Substitutions in a minibinder against Roseovarius RNA 2',3'-cyclic phosphodiesterase

The starting design is a 65-residue minibinder that lays its second and third helices and its C-terminal tail against the RNA 2',3'-cyclic phosphodiesterase of Roseovarius. All structures and binding effects described here are computed, not measured.

Target sequence: MRSFIAIPVPEEQADPLLDVQHALEVGRPVPPENWHVTLAFLGNQTEDVLEHLHDRLSELEAPEFDMRIAGVDIFGGRKPSLLYAAVDSSEPLSHLRKKVRQVVRNAGIDLPRERFRPHVTLARFRKRLTMLETQRIAGVLEGWGDVEAGVLPVGHFTLYRSIAGPDGMIYEPLAEYPLGQRQDGA

Starting design: MLDEGMTLEEFRAAAREVAERKGAEPLFPLIDALYQLVKNAGPRKKRRFKRRARRRLENVDEPPF

In silico complex, binder last:
Amino acid sequence: MRSFIAIPVPEEQADPLLDVQHALEVGRPVPPENWHVTLAFLGNQTEDVLEHLHDRLSELEAPEFDMRIAGVDIFGGRKPSLLYAAVDSSEPLSHLRKKVRQVVRNAGIDLPRERFRPHVTLARFRKRLTMLETQRIAGVLEGWGDVEAGVLPVGHFTLYRSIAGPDGMIYEPLAEYPLGQRQDGA
Amino acid sequence: MLDEGMTLEEFRAAAREVAERKGAEPLFPLIDALYQLVKNAGPRKKRRFKRRARRRLENVDEPPF
């Protein structure tokens, strides 16, 4: 079962990202129902492993916090491969990611060390882009690069199953994990 | 390598060289398209272009997910 752990980003909490996607008209847009900030990618795991992980994630304690989404850019400098909305780094977000990844590692799932760059993927590109496609991406980066997409409350995170569907990826929520009370300055 | 004190033309040429050195040649057409949008703009947009181009060339690897 292919799975990952993420913070869902509801469309109504980040509505300006629709305008970015509509202006882009290049590549394959990520449907708004699939917008998320990934905390851990689990790969293929057995149901027994995921059930054990679920029990550990249910015990995880971390405060609620607000998450700011602002700015648009690309990843994949050796090949431009996706356009994303940037998510501000914050102590509560980094803390949650660290706790989630520790629980996952304690469950025996190998997670490589990596720099946390929180983001919402908006569109994926093919390997080769035409000059017109490149010019359109440039126009979006220049016009929308400083967009303020929203500040959303984060009150839970979700374990997802990833399923290949006829119209792209389907993300099925397996479980949701509420966060605790806010702390001062969170 | 990329100095934001360079002229815009010098910066564009240096960015091409950096992209080639890092094996990120596919990024240069996008950087060049952005240059074309800002080459006649005011100093603020030119500074933003240089800052963002530098950042993109420093982060050439895609996150794993």
């Amino acid at each position: 079962m292919r799975s990952f752990i993420a913070i869902p980003v509801p469309e109504e909490q980040a509505d300006p990202l629709l305008d970015v996607q509509h202006a882009l008209e290049v590549g394959r847009p990520v449907p708004p129902e699939n917008w998320h900030v990934t905390l851990a990618f689990l790969g293929n795991q057995t149901e027994d492993v995921l059930e054990h992980l679920h029990d550990r994630l249910s015990e995880l304690e971390a405060p609620e916090f607000d998450m700011r989404i602002a700015g648009v850019d690309i990843f994949g400098g050796r090949k431009p491969s996706l356009l994303y909305a940037a998510v501000d780094s914050s102590e509560p977000l980094s803390h949650l990611r660290k706790k989630v990844r520790q629980v996952v590692r304690n469950a025996g799932i190998d997670l490589p060390r990596e720099r946390f760059r929180p983001h919402v993927t908006l569109a994926r590109f093919r390997k080769r882009l035409t000059m017109l496609e490149t010019q359109r991406i440039a126009g979006v980066l220049e016009g929308w690069g400083d967009v303020e997409a929203g500040v959303l409350p984060v009150g839970h995170f979700t374990l997802y199953r990833s399923i290949a569907g006829p119209d792209g990826m389907i993300y099925e929520p397996l479980a949701e994990y509420p966060l605790g009370q806010r702390q001062d300055g969170a | 390598m990329l100095d934001e004190g360079m002229t815009l033309e010098e910066f564009r040429a240096a960015a091409r060289e950096v992209a080639e050195r890092k094996g990120a040649e596919p990024l240069f057409p996008l950087i060049d398209a952005l240059y074309q949008l800002v080459k006649n703009a005011g100093p603020r947009k030119k500074r933003r272009f240089k800052r963002r181009a530098r950042r993109r060339l420093e982060n050439v690897d895609e996150p794993p997910f």

On binder helix 2, L30, L34 and L37 rest against the target helix running through T134 to E142. On helix 3, R48, R52 and R56 face the target's acidic E142, D146 and D73. Binder P26, L27, V60 and D61 meet the target loop at G77 and R78, and F65 reaches target F41 and E114. Each step makes one substitution in the binder, starting from the baseline, the best design so far.

The first step, D61W, replaces a tail aspartate that forms a salt bridge with target R78. It is predicted to improve binding and becomes the baseline. The tryptophan lies against target F75, R117 and H119, with a backbone hydrogen bond to G76, and binder E62, P63 and F65 gain contacts too. The benefit could come from this reseating of the tail or from removing the aspartate's charge.

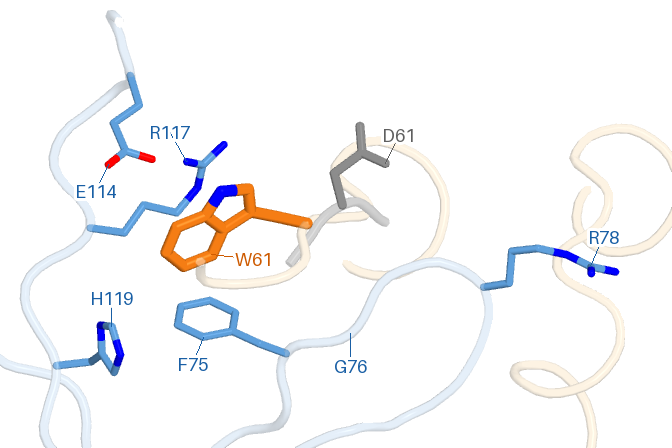
D61W, with the old side chain in gray, the new one in orange, and target F75, G76, R78, R117 and H119 in blue. Here and below, any dashes link polar atoms that lie close in one sampled model; the text goes by what most predictions agree on, which may be fewer bonds.

R52K exchanges a helix 3 arginine paired with target D146 for lysine. Computed binding goes down, and the baseline stays. Lysine keeps the salt bridge, while binder F65 loses contact with target F4. Positive charge alone seems insufficient here, perhaps because arginine's broad guanidinium group offers more ways to pack and hydrogen-bond.

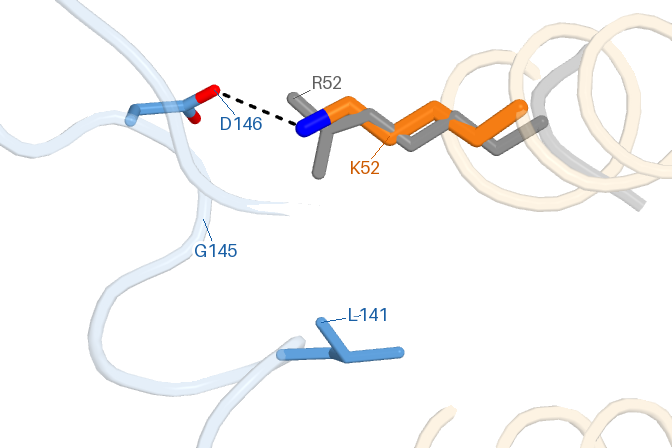
R52K beside target L141, G145 and D146.

L37V shortens a helix 2 leucine that rests on target A138 and E142. This is expected to hurt and is dropped. Valine touches E142 but no longer A138, although binder R52 gains a hydrogen bond to the backbone of target G145. Leucine's shape probably fits better, and valine is also less suited to a helix.

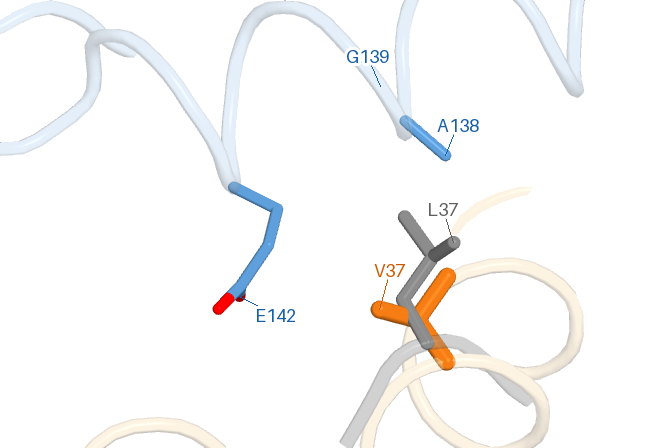
L37V facing target A138, G139 and E142.

P26V replaces the proline near the start of helix 2, which contacts target K79. By the model, the variant is far less likely to bind, so proline stays. The complex cannot be placed reliably, leaving no contacts to interpret. Proline's rigid ring may help set the helix's first turn.

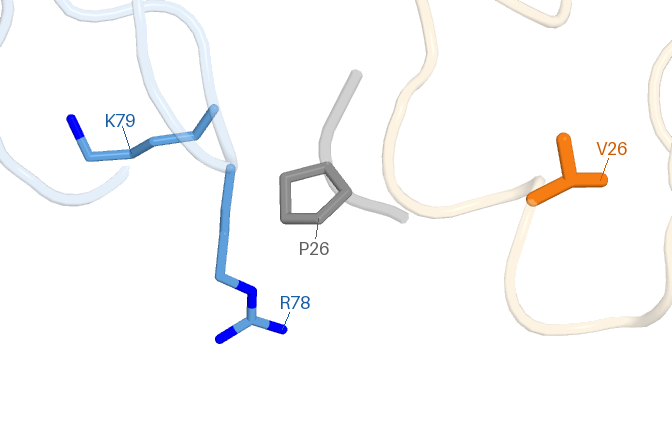
P26V laid onto the baseline's pose, with target R78 and K79.

W61N puts asparagine in place of the tryptophan lying against target F75, R117 and H119. Computed binding is about the same, and W61 is retained. The pose shifts: asparagine hydrogen-bonds to target R78, which binder K22, L27 and V60 now also contact, while E62 and P63 lose contacts. Since such different neutral residues do similarly well, the earlier gain may owe more to losing aspartate than to adding a ring.

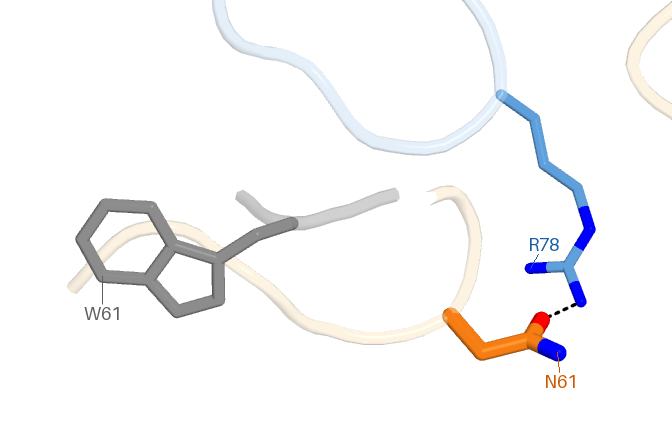
W61N and target R78, with the old binder laid onto the new pose.

P63E changes a tail proline seated against target F75 and L82. The predicted effect is negative, and the substitution is set aside. Glutamate only grazes F75; binder W61 loses its hold on target G76 and H119, and E62 its hydrogen bond to target S81. The proline likely both covers a hydrophobic patch and positions its neighbors.

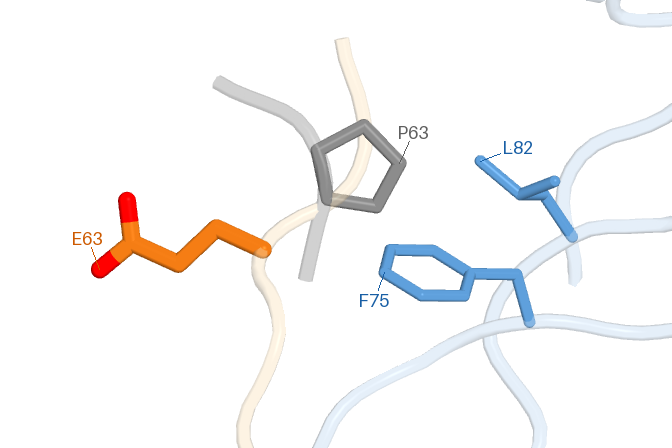
P63E next to target F75 and L82.

A24G removes a methyl group that touches target R78 from the loop before helix 2. It is predicted to impair binding severely and is not kept. No dependable bound arrangement emerges. Losing the contact while making the loop more flexible is a plausible cause.

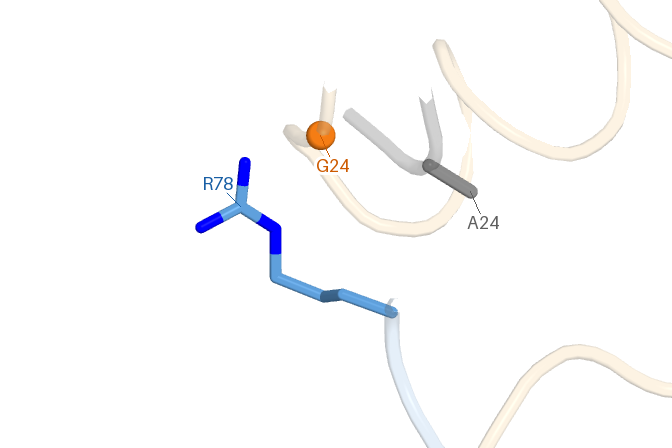
A24G laid onto the baseline's pose, with target R78.

R48P replaces the helix 3 arginine that bridges target E142 and D146. Computed binding drops sharply, so R48 remains. The model settles on no trustworthy placement. Proline cannot make those salt bridges and, lacking a backbone NH, probably distorts the helix as well.

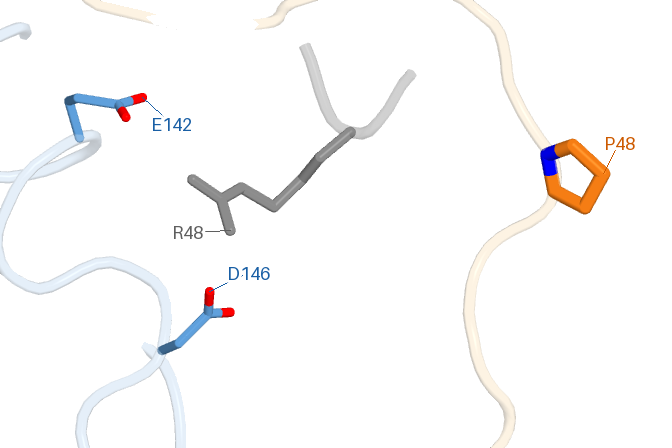
R48P laid onto the baseline's pose, with target E142 and D146.

A33D alters a helix 2 alanine in light contact with target T134, Q135 and A138. It is expected to hurt greatly, and alanine is retained. Aspartate presses against Q135, and binder R55 loses a salt bridge with target D73. The space between the helices may be too tight for a larger, polar side chain.

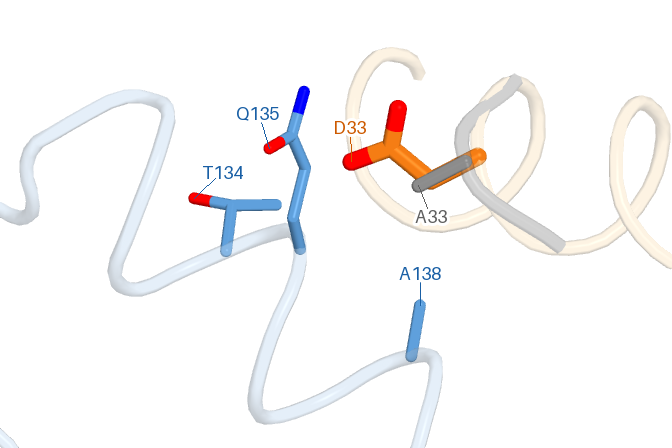
A33D opposite target T134, Q135 and A138.

R52L returns to the arginine paired with target D146, this time with a hydrophobic residue. The model makes this variant less likely to bind, and it is dropped. Leucine loses the salt bridge and only brushes target D73 and L141, and new contacts from binder R48 and F65 do not compensate. Together with R52K, this suggests that both arginine's charge and its shape matter.

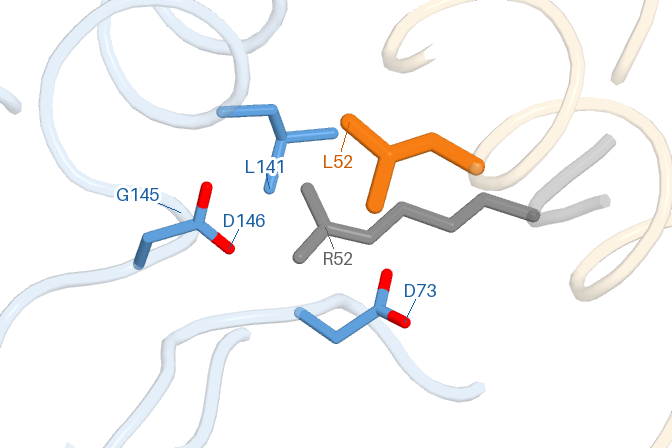
R52L among target D73, L141, G145 and D146.

P29E replaces a helix 2 proline that just skims target T134. The predicted effect is positive, and the baseline becomes D61W/P29E. Glutamate touches T134 just as lightly and binder F65 loses target F4, so the contacts do not explain the gain. Removing a proline from within the helix may steady it.

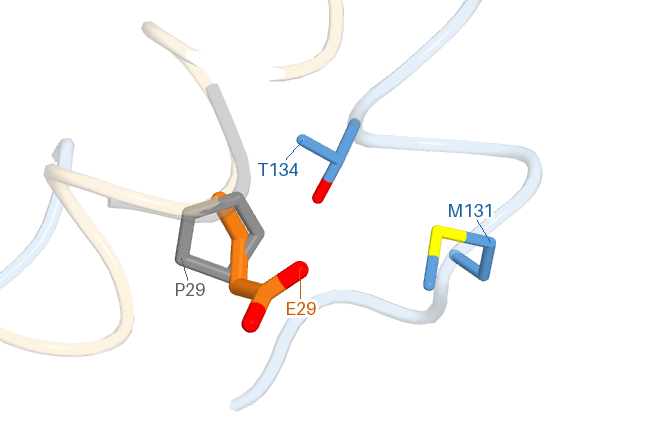
P29E near target M131 and T134.

A24D places an acid where the loop alanine leans on target R78. Computed binding falls, and A24 stays. Aspartate makes only glancing contact with target G77 and R78, and no salt bridge forms. Considering the glycine result too, a small nonpolar side chain appears to suit this spot.

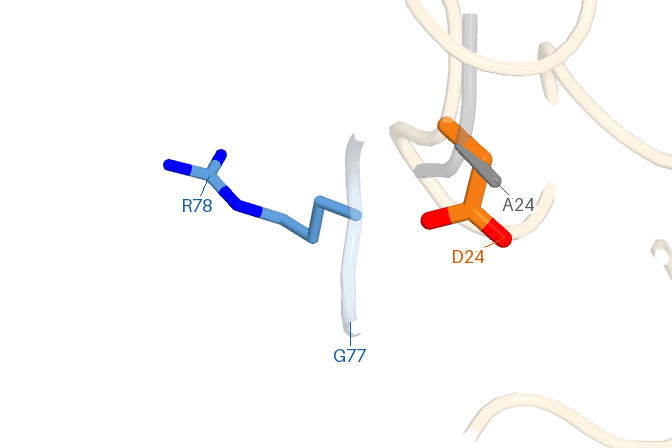
A24D beside target G77 and R78.

L37F enlarges the helix 2 leucine over target A138 and E142. It is predicted to impair binding and is not carried forward. The ring keeps those contacts and adds G139, but binder R48 loses its salt bridge with E142. Leucine seems to be a good middle size, reaching A138 without disturbing the neighboring charge pair.

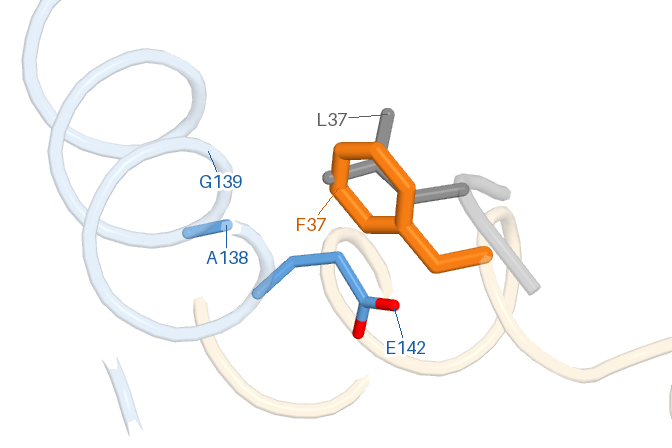
L37F facing target A138, G139 and E142.

F65V changes the terminal phenylalanine, which in this baseline only loosely meets target R2 and F41. The predicted effect is roughly neutral, and the baseline is unchanged. Valine settles against target F4 and F41, and binder P64 also reaches F41. The tip of the tail apparently can rearrange with little consequence.

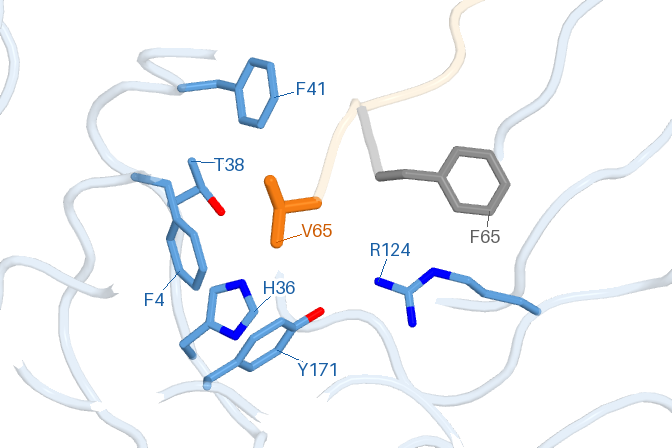
F65V with target F4, F41 and R124, the old binder laid onto the new pose.

A33H puts histidine at the helix 2 alanine, which now rests against target Q135. This variant is much less likely to bind, by the model, and is discarded. Its position on the target is too uncertain to read contacts from. As with aspartate, crowding between the helices is the likely problem.

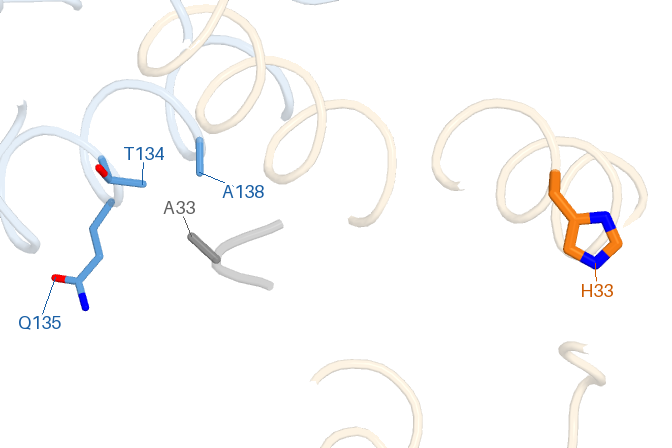
A33H laid onto the baseline's pose, with target T134, Q135 and A138.

P26V comes up again, now on the D61W/P29E baseline, where the proline still contacts target K79. It is expected to hurt, though less severely than before, and proline stays. Valine keeps the K79 contact, which suggests that proline's advantage lies in shaping the backbone.

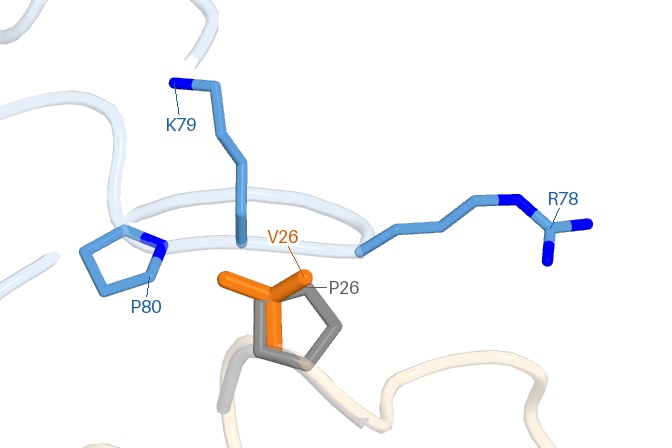
P26V near target R78, K79 and P80.

E25D shortens a helix 2 glutamate at the very edge of contact with target R78. Computed binding is essentially unchanged, and E25 is retained. Aspartate is equally peripheral, while binder E62 gains contact with target G76 and G77. Side-chain length probably matters little here.

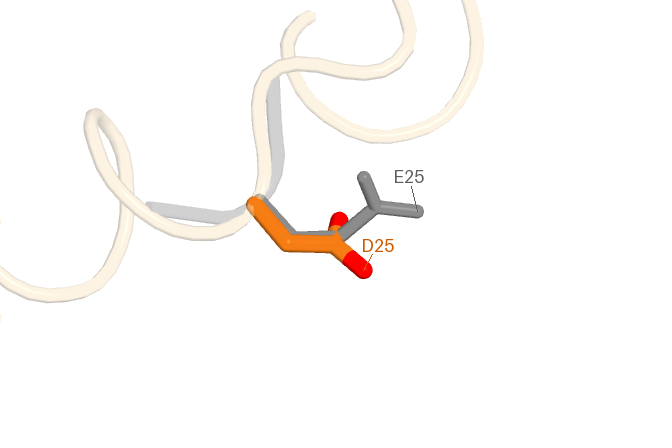
E25D, with no target residue close enough to be drawn.

R56Y replaces a helix 3 arginine that forms a salt bridge with target D73. Computed binding goes up, and the substitution joins the baseline. Tyrosine hydrogen-bonds to D73 and lies against both D73 and I74. Binder R52 switches its salt bridge from target D146 to D73 and also contacts L141. The gain likely comes from adding aromatic packing while D73 still has a charged partner.

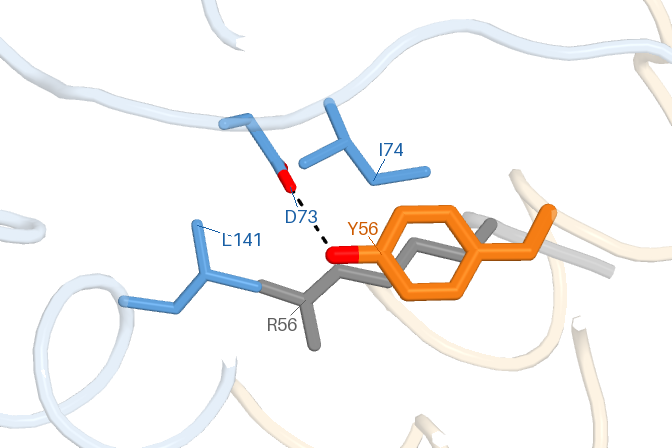
R56Y with target D73, I74 and L141.

The best design overall is D61W/P29E/R56Y. By the model, it is far more likely to bind than the starting design, and its interface is predicted with confidence.

Final design: MLDEGMTLEEFRAAAREVAERKGAEPLFELIDALYQLVKNAGPRKKRRFKRRARRYLENVWEPPF

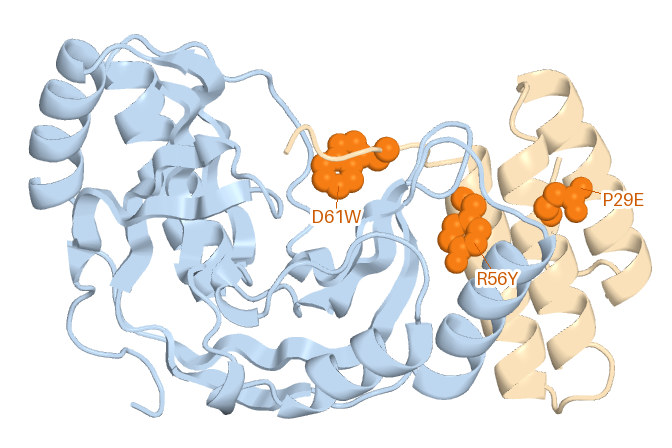
The whole final complex, with the target in pale blue, the binder in pale orange and the D61W/P29E/R56Y side chains as orange spheres.

The predictions favor a binder with a closely fitted hydrophobic face on helix 2. Binder L30 and L34, which were not varied, cover the target around A138 and L141. Position 37 does better with leucine than with valine or phenylalanine, and position 33 with a small alanine. On helix 3, the basic R44, K45, R48, R52 and R55 meet target D73, E142 and D146, with arginine preferred at 48 and 52 over the replacements tried. Position 56 benefits from a tyrosine that both packs and hydrogen-bonds.

Around the target's F75 to L82 segment, the predictions favor binder A24, P26 and P63, and tryptophan or asparagine over aspartate at 61. Glutamate is preferred to proline at 29, while 25 and 65 tolerate the changes tried. The things to avoid are bulk or charge at 33, acids at 24 and 63, glycine at 24, loss of the proline at 26, and proline within the interface helices beyond their first turn.